User: The target is a WXG100 family type VII secretion target from Microbacteriaceae.

Target sequence: MTVADIKASGEALERAHVELVRAGHELEELLRTLDTKVDKLRGAWSGDASDAYERAQREWTALLEEMRRLVADYGRRVHEVDDRYREASRTISQKIWR

Starting antibody Fv, numbered sequentially along each chain: VH: EVQLQESGPSLVKPSQTLSLTCSVTGDSITDDAWSWIRKFPGNKLEYMGYIDDDGSTNYHPSLKSRISITRDTSKNQYYLQLNSVTTEDTATYYCARYTLDYWGQGTSVTVSS VL: DIVLTQSPATLSVTPGDSVSLSCRASQSIGSYLHWYQQKSHESPRLLIKYASTLQSGIPSRFSGSGSGTDFTLSINSVETEDFGMYFCQQNGKRPKTFGGGTKLEIK

In silico complex, binder last:
């Protein structure tokens, strides 16, 4: 595995992280907007439909928070890979430039 | 990201109109609904009402005869007007996004002679 | 209007203690119950939404439980930064209402 291979992998992982963060934010806002619109209409719902929506809303809210946590974990792991690349690149450069 | 900031007078005389401004950054006020909440001395919170993305409003029943919430979309601001105030309207006033996930810092208003 | 009754009104604890704060609704509100923290001279901060879902950026020592009429906010191992007021808030039925609050203070 070469220095160029390590650098290219780190850049690809960072691009994936940035895209996941953006998609998560967009989904979060979409679901929050849906919650807002449905909250205004809930007075017209009754019985099983209202209960089913409440359960669904609770479930997707929890899934969104878990997705957020996982994306944050990937960001930390990408940072750890990037640090290892910088360490490896510095070590190789020092050996070559002697 | 979304930030809200209240502004207005800190002292209002009884029988006058209390007027407050909420300035919003990081979101367009036409994309959401926006609220006013107040906290009385003694830590009692009251939800006052909201203005919707289409400009329609909904008010707490106890305030309906005295409250008006309006907006200026070109300034990305919305406003509270509370008519005929009494000392019982002394409170800290907050603006907040409808889902109450973002709040302003609050502004203290005293109604006194 | 839905009345939210919080108890106790004041809870005095030592950092490191674990505590539970209660919120009881006058009618069923499903899971439409949210918890806020407010420290002196600050605005309310959302901690828990929909009874049990931790808001992003809130420490995992906070948790929420309950549905219907009885709800609990739990703080595992209270830290010095946790002292302040705690409010529950409901949007299960209009108008939105808040509880009277619980003051968490140092013993």
């Amino acid at each position: 595995m070469t220095v160029a291979d390590i650098k290219a992998s780190g850049e690809a992982l960072e691009r994936a992280h940035v895209e996941l963060v953006r998609a998560g934010h967009e989904l979060e806002e979409l679901l929050r907007t849906l919650d807002t619109k449905v909250d205004k209409l809930r007075g017209a719902w009754s019985g099983d439909a209202s209960d089913a929506y409440e359960r669904a809303q609770r479930e997707w809210t929890a899934l969104l928070e878990e997705m957020r946590r996982l994306v944050a974990d990937y960001g930390r792991r990408v940072h750890e890979v990037d640090d290892r690349y910088r360490e490896a690149s510095r070590t190789i450069s020092q050996k070559i430039w002697r | 990201e979304v930030q809200l900031q209240e502004s207005g007078p800190s002292l209002v005389k009884p029988s006058q109109t209390l007027s407050l401004t909420c300035s919003v950054t990081g979101d367009s006020i036409t994309d959401d609904a926006w609220s006013w909440i107040r906290k009385f001395p003694g830590n009692k919170l009251e939800y006052m009402g909201y203005i919707d993305d289409d400009g329609s409003t909904n008010y707490h029943p106890s305030l309906k005869s005295r409250i008006s919430i309006t907006r200026d979309t070109s300034k990305n601001q919305y406003y509270l007007q509370l008519n005929s105030v009494t000392t019982e309207d002394t409170a800290t006033y907050y603006c907040a996004r409808y889902t109450l996930d973002y709040w302003g810092q609050g502004t203290s208003v005293t109604v006194s002679s | 209007d839905i009345v939210l009754t919080q108890s106790p009104a004041t809870l005095s604890v030592t950092p490191g203690d674990s505590v539970s704060l209660s919120c009881r609704a006058s009618q069923s509100i499903g899971s439409y119950l949210h918890w806020y923290q407010q420290k002196s001279h600050e605005s309310p901060r959302l901690l828990i939404k929909y009874a049990s879902t931790l808001q992003s950026g809130i420490p995992s020592r906070f948790s929420g439980s309950g549905s219907g009429t009885d709800f609990t906010l739990s703080i595992n191992s209270v830290e010095t930064e946790d002292f302040g007021m705690y409010f529950c808030q409901q949007n299960g039925k209009r108008p939105k209402t808040f509880g009277g609050g619980t003051k968490l203070e140092i013993k």

Advisor: The structures and binding effects are all predicted, not measured, and may be mistaken.

User: Is heavy D52E + light Y32S + light N91F an upgrade as a first step?

Advisor: No, a predicted downgrade. Originally, heavy D52 forms a salt bridge with target K40, light Y32 rests against target R42, E54 and Q57, and light N91 hydrogen-bonds to target D39. The variant cannot be placed reliably, so the responsible swap is unclear.

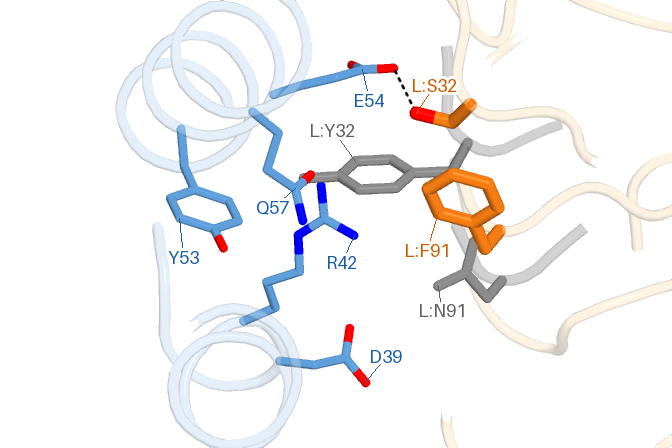
Light Y32S + N91F near target D39, R42 and Q57, with old side chains gray, new ones orange and target residues blue. Each close-up shows one of several predicted models, with close polar atoms joined by dashes; the description keeps to bonds found in a majority of the models.

User: Does heavy D53G + heavy Y98D + light Y50W bind more poorly, as my colleague thinks?

Advisor: Yes, the prediction agrees. It removes heavy D53's salt bridge to target K37 and two tyrosines that hydrogen-bond to target D39 and D35. Aspartate near D39 might be repelled, but no dependable structure shows this.

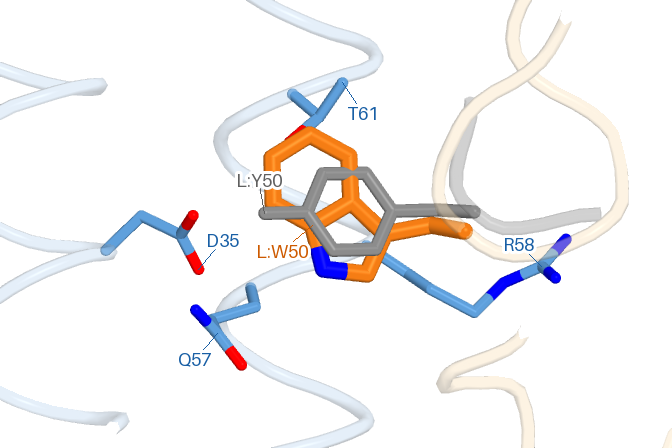
Light Y50W near target D35, Q57 and T61.

User: Is the binder improved by light Y32N alone?

Advisor: It appears not; predicted binding worsens. The new arrangement is uncertain, but asparagine probably cannot cover target R42, E54 and Q57 as the aromatic ring does.

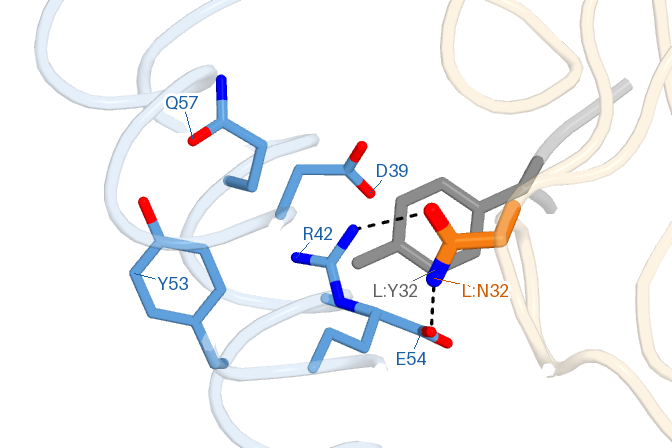
Light Y32N near target R42, E54 and Q57.

User: Would light T53V compromise the hold?

Advisor: Unlikely; the modelled hold stays about the same. Valine, similar in size to threonine, keeps contact with target T61 and trades E65 for A62. The swap is not kept.

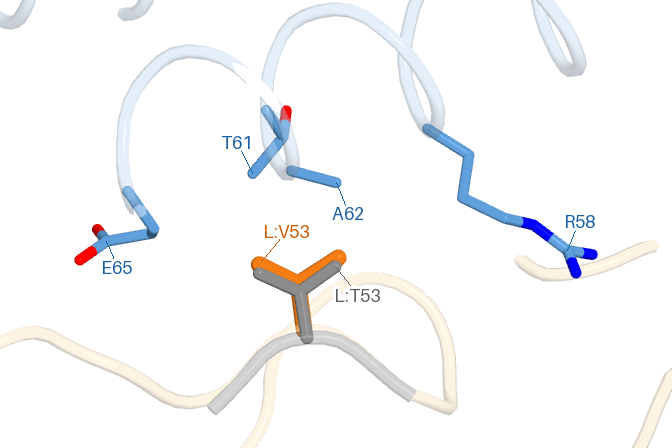
Light T53V beside target T61, A62 and E65.

User: Is heavy R97W + light K49Y + light R94H tighter or looser than the working design?

Advisor: Looser, by prediction. Heavy R97's salt bridge to target E29 goes, as does the light R94 side chain that holds target K40's backbone. Either could matter, but the new contacts are unresolved.

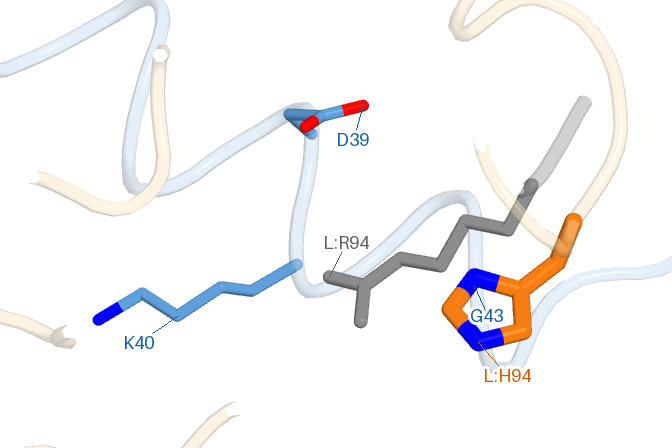
Light R94H near target D39, K40 and G43.

User: Is heavy Y50Q + heavy Y98K + light S56H an upgrade?

Advisor: No, more of a predicted sidegrade. Heavy K98 pairs with target D39 and light H56 meets target R68, but both tyrosines' packing against target K40 disappears. Gains and losses may cancel, and the starting sequence remains the working design.

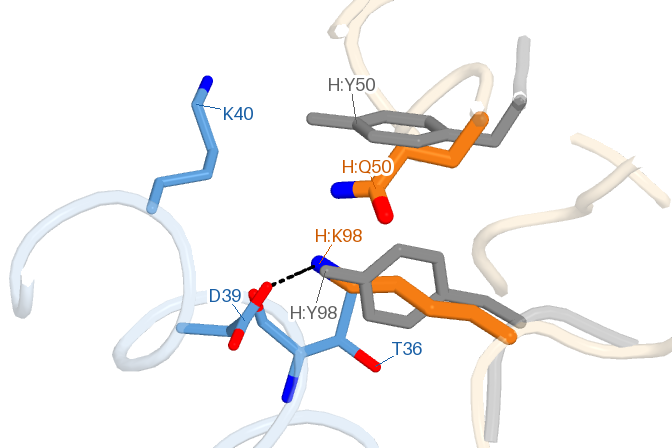
Heavy Y98K + Y50Q near target T36, D39 and K40.

User: My colleague thinks light G30K binds more poorly. Is that true?

Advisor: No, it is predicted to bind more strongly. Glycine only grazes target E54, whereas lysine lies against it, hydrogen-bonds to target S50 and forms a salt bridge with target D51. A long, positive side chain seems to suit this acidic patch. The swap is kept.

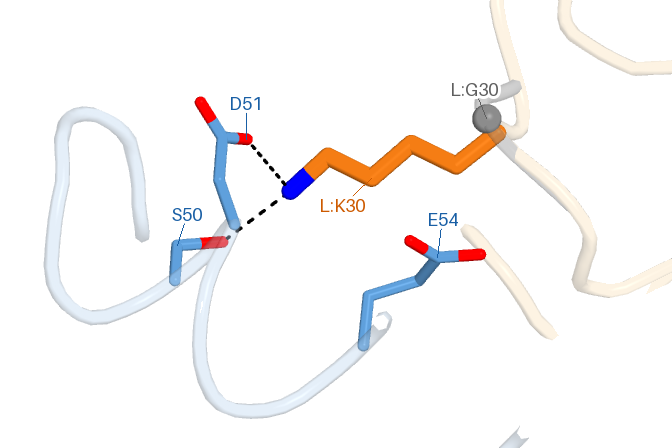
Light G30K beside target S50, D51 and E54.

User: Is that design improved by light Y50Q + T53I + N91W?

Advisor: It appears so in the prediction, and all three carry forward. Light Q50 trades target T61 for R58, light I53 adds target R58 and A62 to its contacts, and light W91 settles against target R42 and Q57. Larger nonpolar side chains at the latter two positions may fit the helices better, though no swap earns the credit alone.

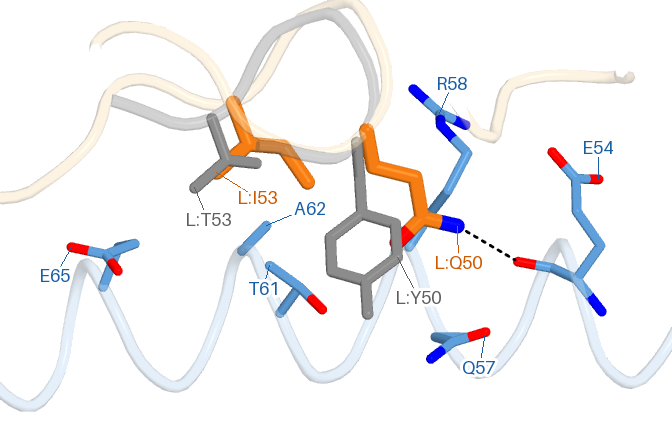
Light Y50Q + T53I along target Q57, R58, T61 and A62.

User: Would heavy D31K + heavy D54Y + light L54V compromise the hold?

Advisor: Yes, a weaker hold is expected. Replacing heavy D31 removes an acid beside target E29, but heavy positions 52 and 54 both lose salt bridges to target K37. Light V54's new backbone hydrogen bond to target R69 apparently does not rescue the combination.

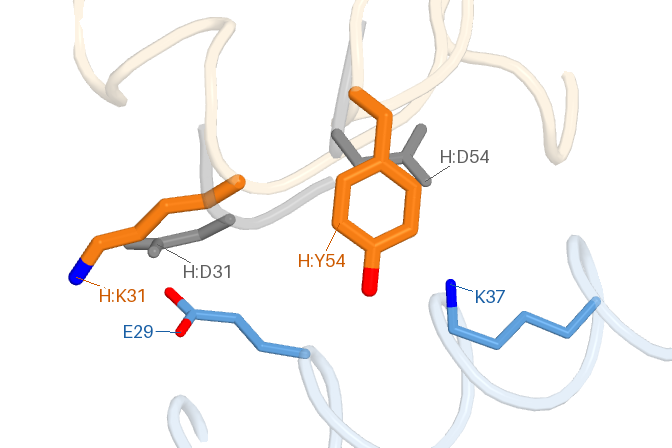
Heavy D31K + D54Y near target E29 and K37.

User: Is heavy D31A + heavy D54S + light Q55S tighter or looser?

Advisor: Tighter, as computed, and all three join the working design. The acid beside target E29 goes, and heavy Y50 gains packing against target D39. The same K37 bridges vanish as in the previous step, so their loss alone cannot explain that setback. Small side chains may fit better here, or the light swaps may make the difference.

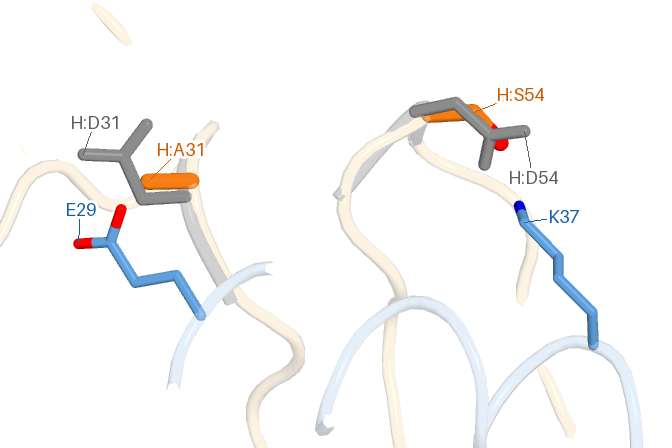
Heavy D31A + D54S near target E29 and K37.

User: Is heavy R97S + heavy T99W + light S31T an upgrade?

Advisor: No, a predicted downgrade. Heavy S97 replaces a like-charge encounter with target R32 by a hydrogen bond, and heavy W99 spreads across target R32, D35, T36 and D39. However, heavy Y50 lets go of D39, which may cost more.

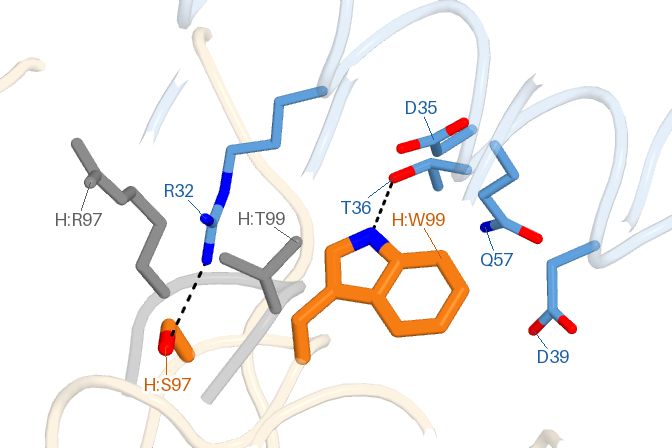
Heavy T99W + R97S near target R32, D35 and D39.

User: Does heavy D27G + heavy T99W + light S31T bind more poorly, as my colleague suspects?

Advisor: Yes, according to the prediction. Heavy G27 removes another acid near target E29, yet heavy Y50 again loses target D39. That casts suspicion on the two swaps shared with the previous step.

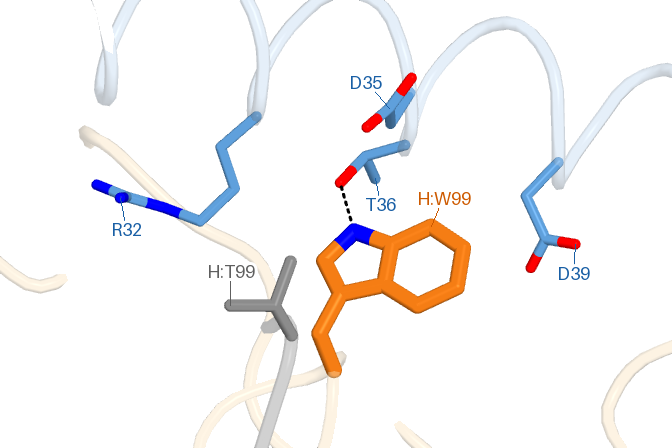
Heavy T99W near target R32, D35, T36 and D39.

User: Is the binder improved by heavy T99W alone?

Advisor: It appears not; modelled binding worsens. Threonine leans only on target R32, while tryptophan reaches as far as target D39, which changes partners from heavy Y50 to heavy Y98. The bulky ring probably disturbs a better arrangement despite touching more of the target.

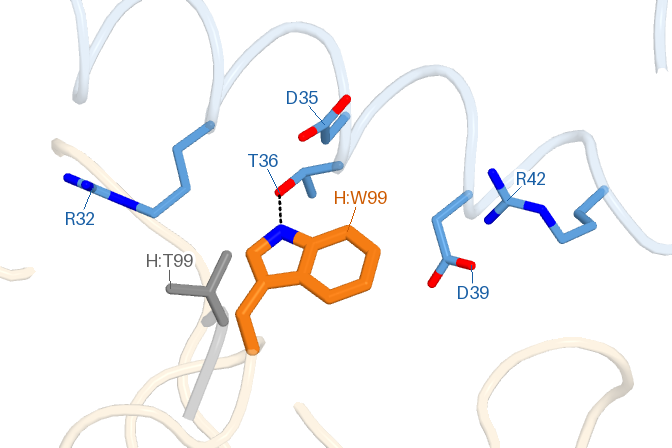
Heavy T99W beside target R32, D39 and R42.

User: Would light S31T alone compromise the hold?

Advisor: Unlikely; the computed hold hardly changes. Threonine preserves the hydrogen bonds to target E54 and adds packing on E54 and R58 without evident benefit. It is not kept, and heavy T99W looks the likelier problem in those combinations.

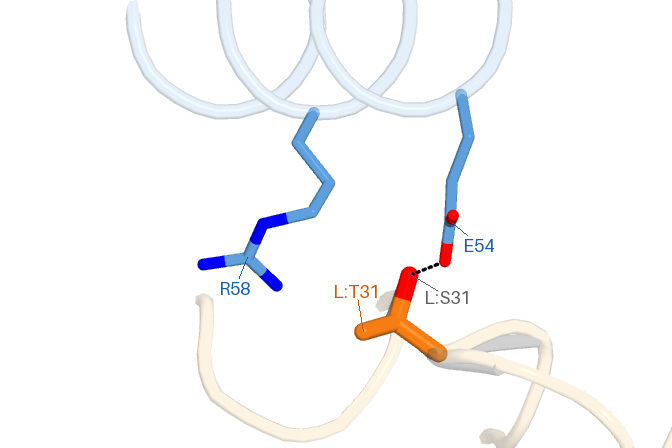
Light S31T beside target E54 and R58.

User: Is heavy A31F + heavy Y50G + light S52G tighter or looser than the working design?

Advisor: Far looser, by prediction. The glycines remove heavy Y50's grip on target D39 and light S52's hydrogen bond to target R58, and may also make the loops floppier. Heavy F31's backbone hydrogen bond to target T33 seems poor compensation.

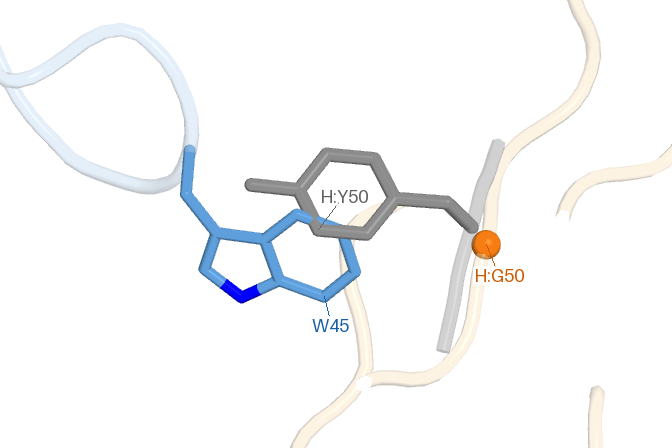
Heavy Y50G near target W45, with the old binder overlaid on the new pose.

User: Is heavy Y98N + light W91N + light R94K an upgrade?

Advisor: No, a large predicted downgrade. Heavy N98 loses the tyrosine's contacts with target D35 and T36, light N91 retains only a backbone hydrogen bond to target R42, and light K94 lacks arginine's salt bridge to target D39. The binder also shifts, perhaps because several supports go at once.

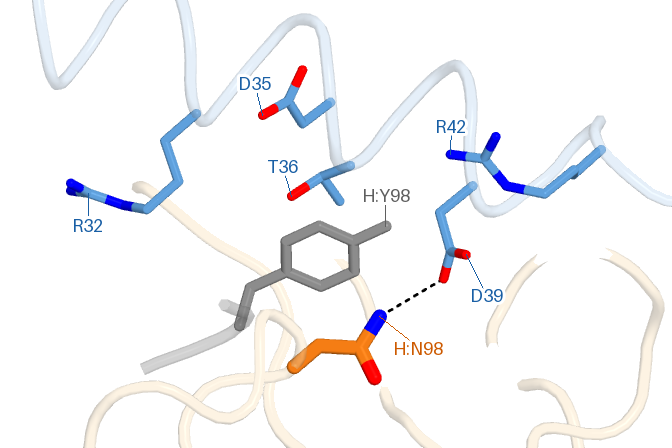
Heavy Y98N near target D35, T36 and D39.

User: My colleague thinks light Q50Y + K93Q + R94K binds more poorly. Is that so?

Advisor: Yes, predicted binding is far poorer. Light Y50 gains target T61 but loses a backbone hydrogen bond with target R58, light Q93 leaves target G43, and light K94 again only brushes target D39 and K40. Positive charge alone may not replace arginine's reach and hydrogen bonding, though that swap is never isolated.

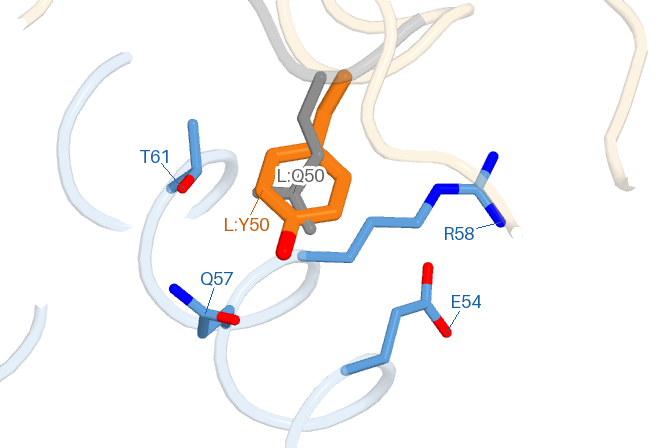
Light Q50Y near target Q57, R58 and T61.

User: Which design is best overall?

Advisor: The one with heavy D31A + D54S and light G30K + Y50Q + T53I + Q55S + N91W. It is predicted to bind far better than the start, with moderate confidence in its interface.

Final sequence: VH: EVQLQESGPSLVKPSQTLSLTCSVTGDSITADAWSWIRKFPGNKLEYMGYIDDSGSTNYHPSLKSRISITRDTSKNQYYLQLNSVTTEDTATYYCARYTLDYWGQGTSVTVSS VL: DIVLTQSPATLSVTPGDSVSLSCRASQSIKSYLHWYQQKSHESPRLLIKQASILSSGIPSRFSGSGSGTDFTLSINSVETEDFGMYFCQQWGKRPKTFGGGTKLEIK

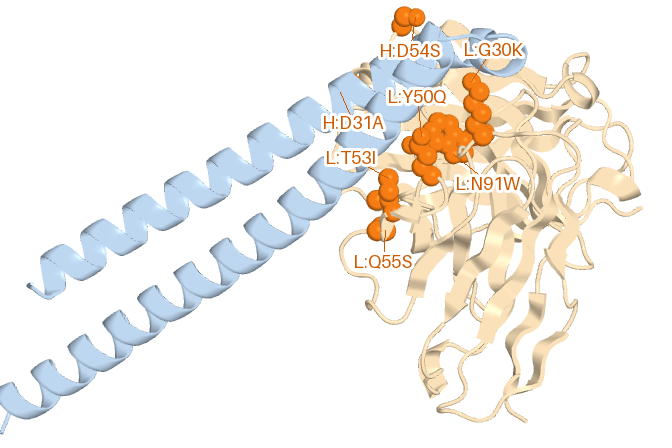
The final complex, with the target pale blue, the binder pale orange and side chains that differ from the start as orange spheres.

User: What does this target want from a binder?

Advisor: The clearest predictions, from single swaps, favor lysine at light 30 for the acidic patch at target D51 and E54, tyrosine at light 32 against target R42 and E54, and compact threonine over tryptophan at heavy 99.

Combined swaps suggest broad packing from light W91 and I53, with polar light Q50 and S52 beside target R58. They also favor heavy Y98 on target D35 and T36, and heavy Y50 and light R94 around target D39, which light K96 also pairs with. Small residues appear to suit heavy 31 and 54.

The predictions generally discourage stripping away those aromatic rings, exchanging light R94 for lysine, or adding bulk that disturbs the partners of target D39, even when it creates new contacts.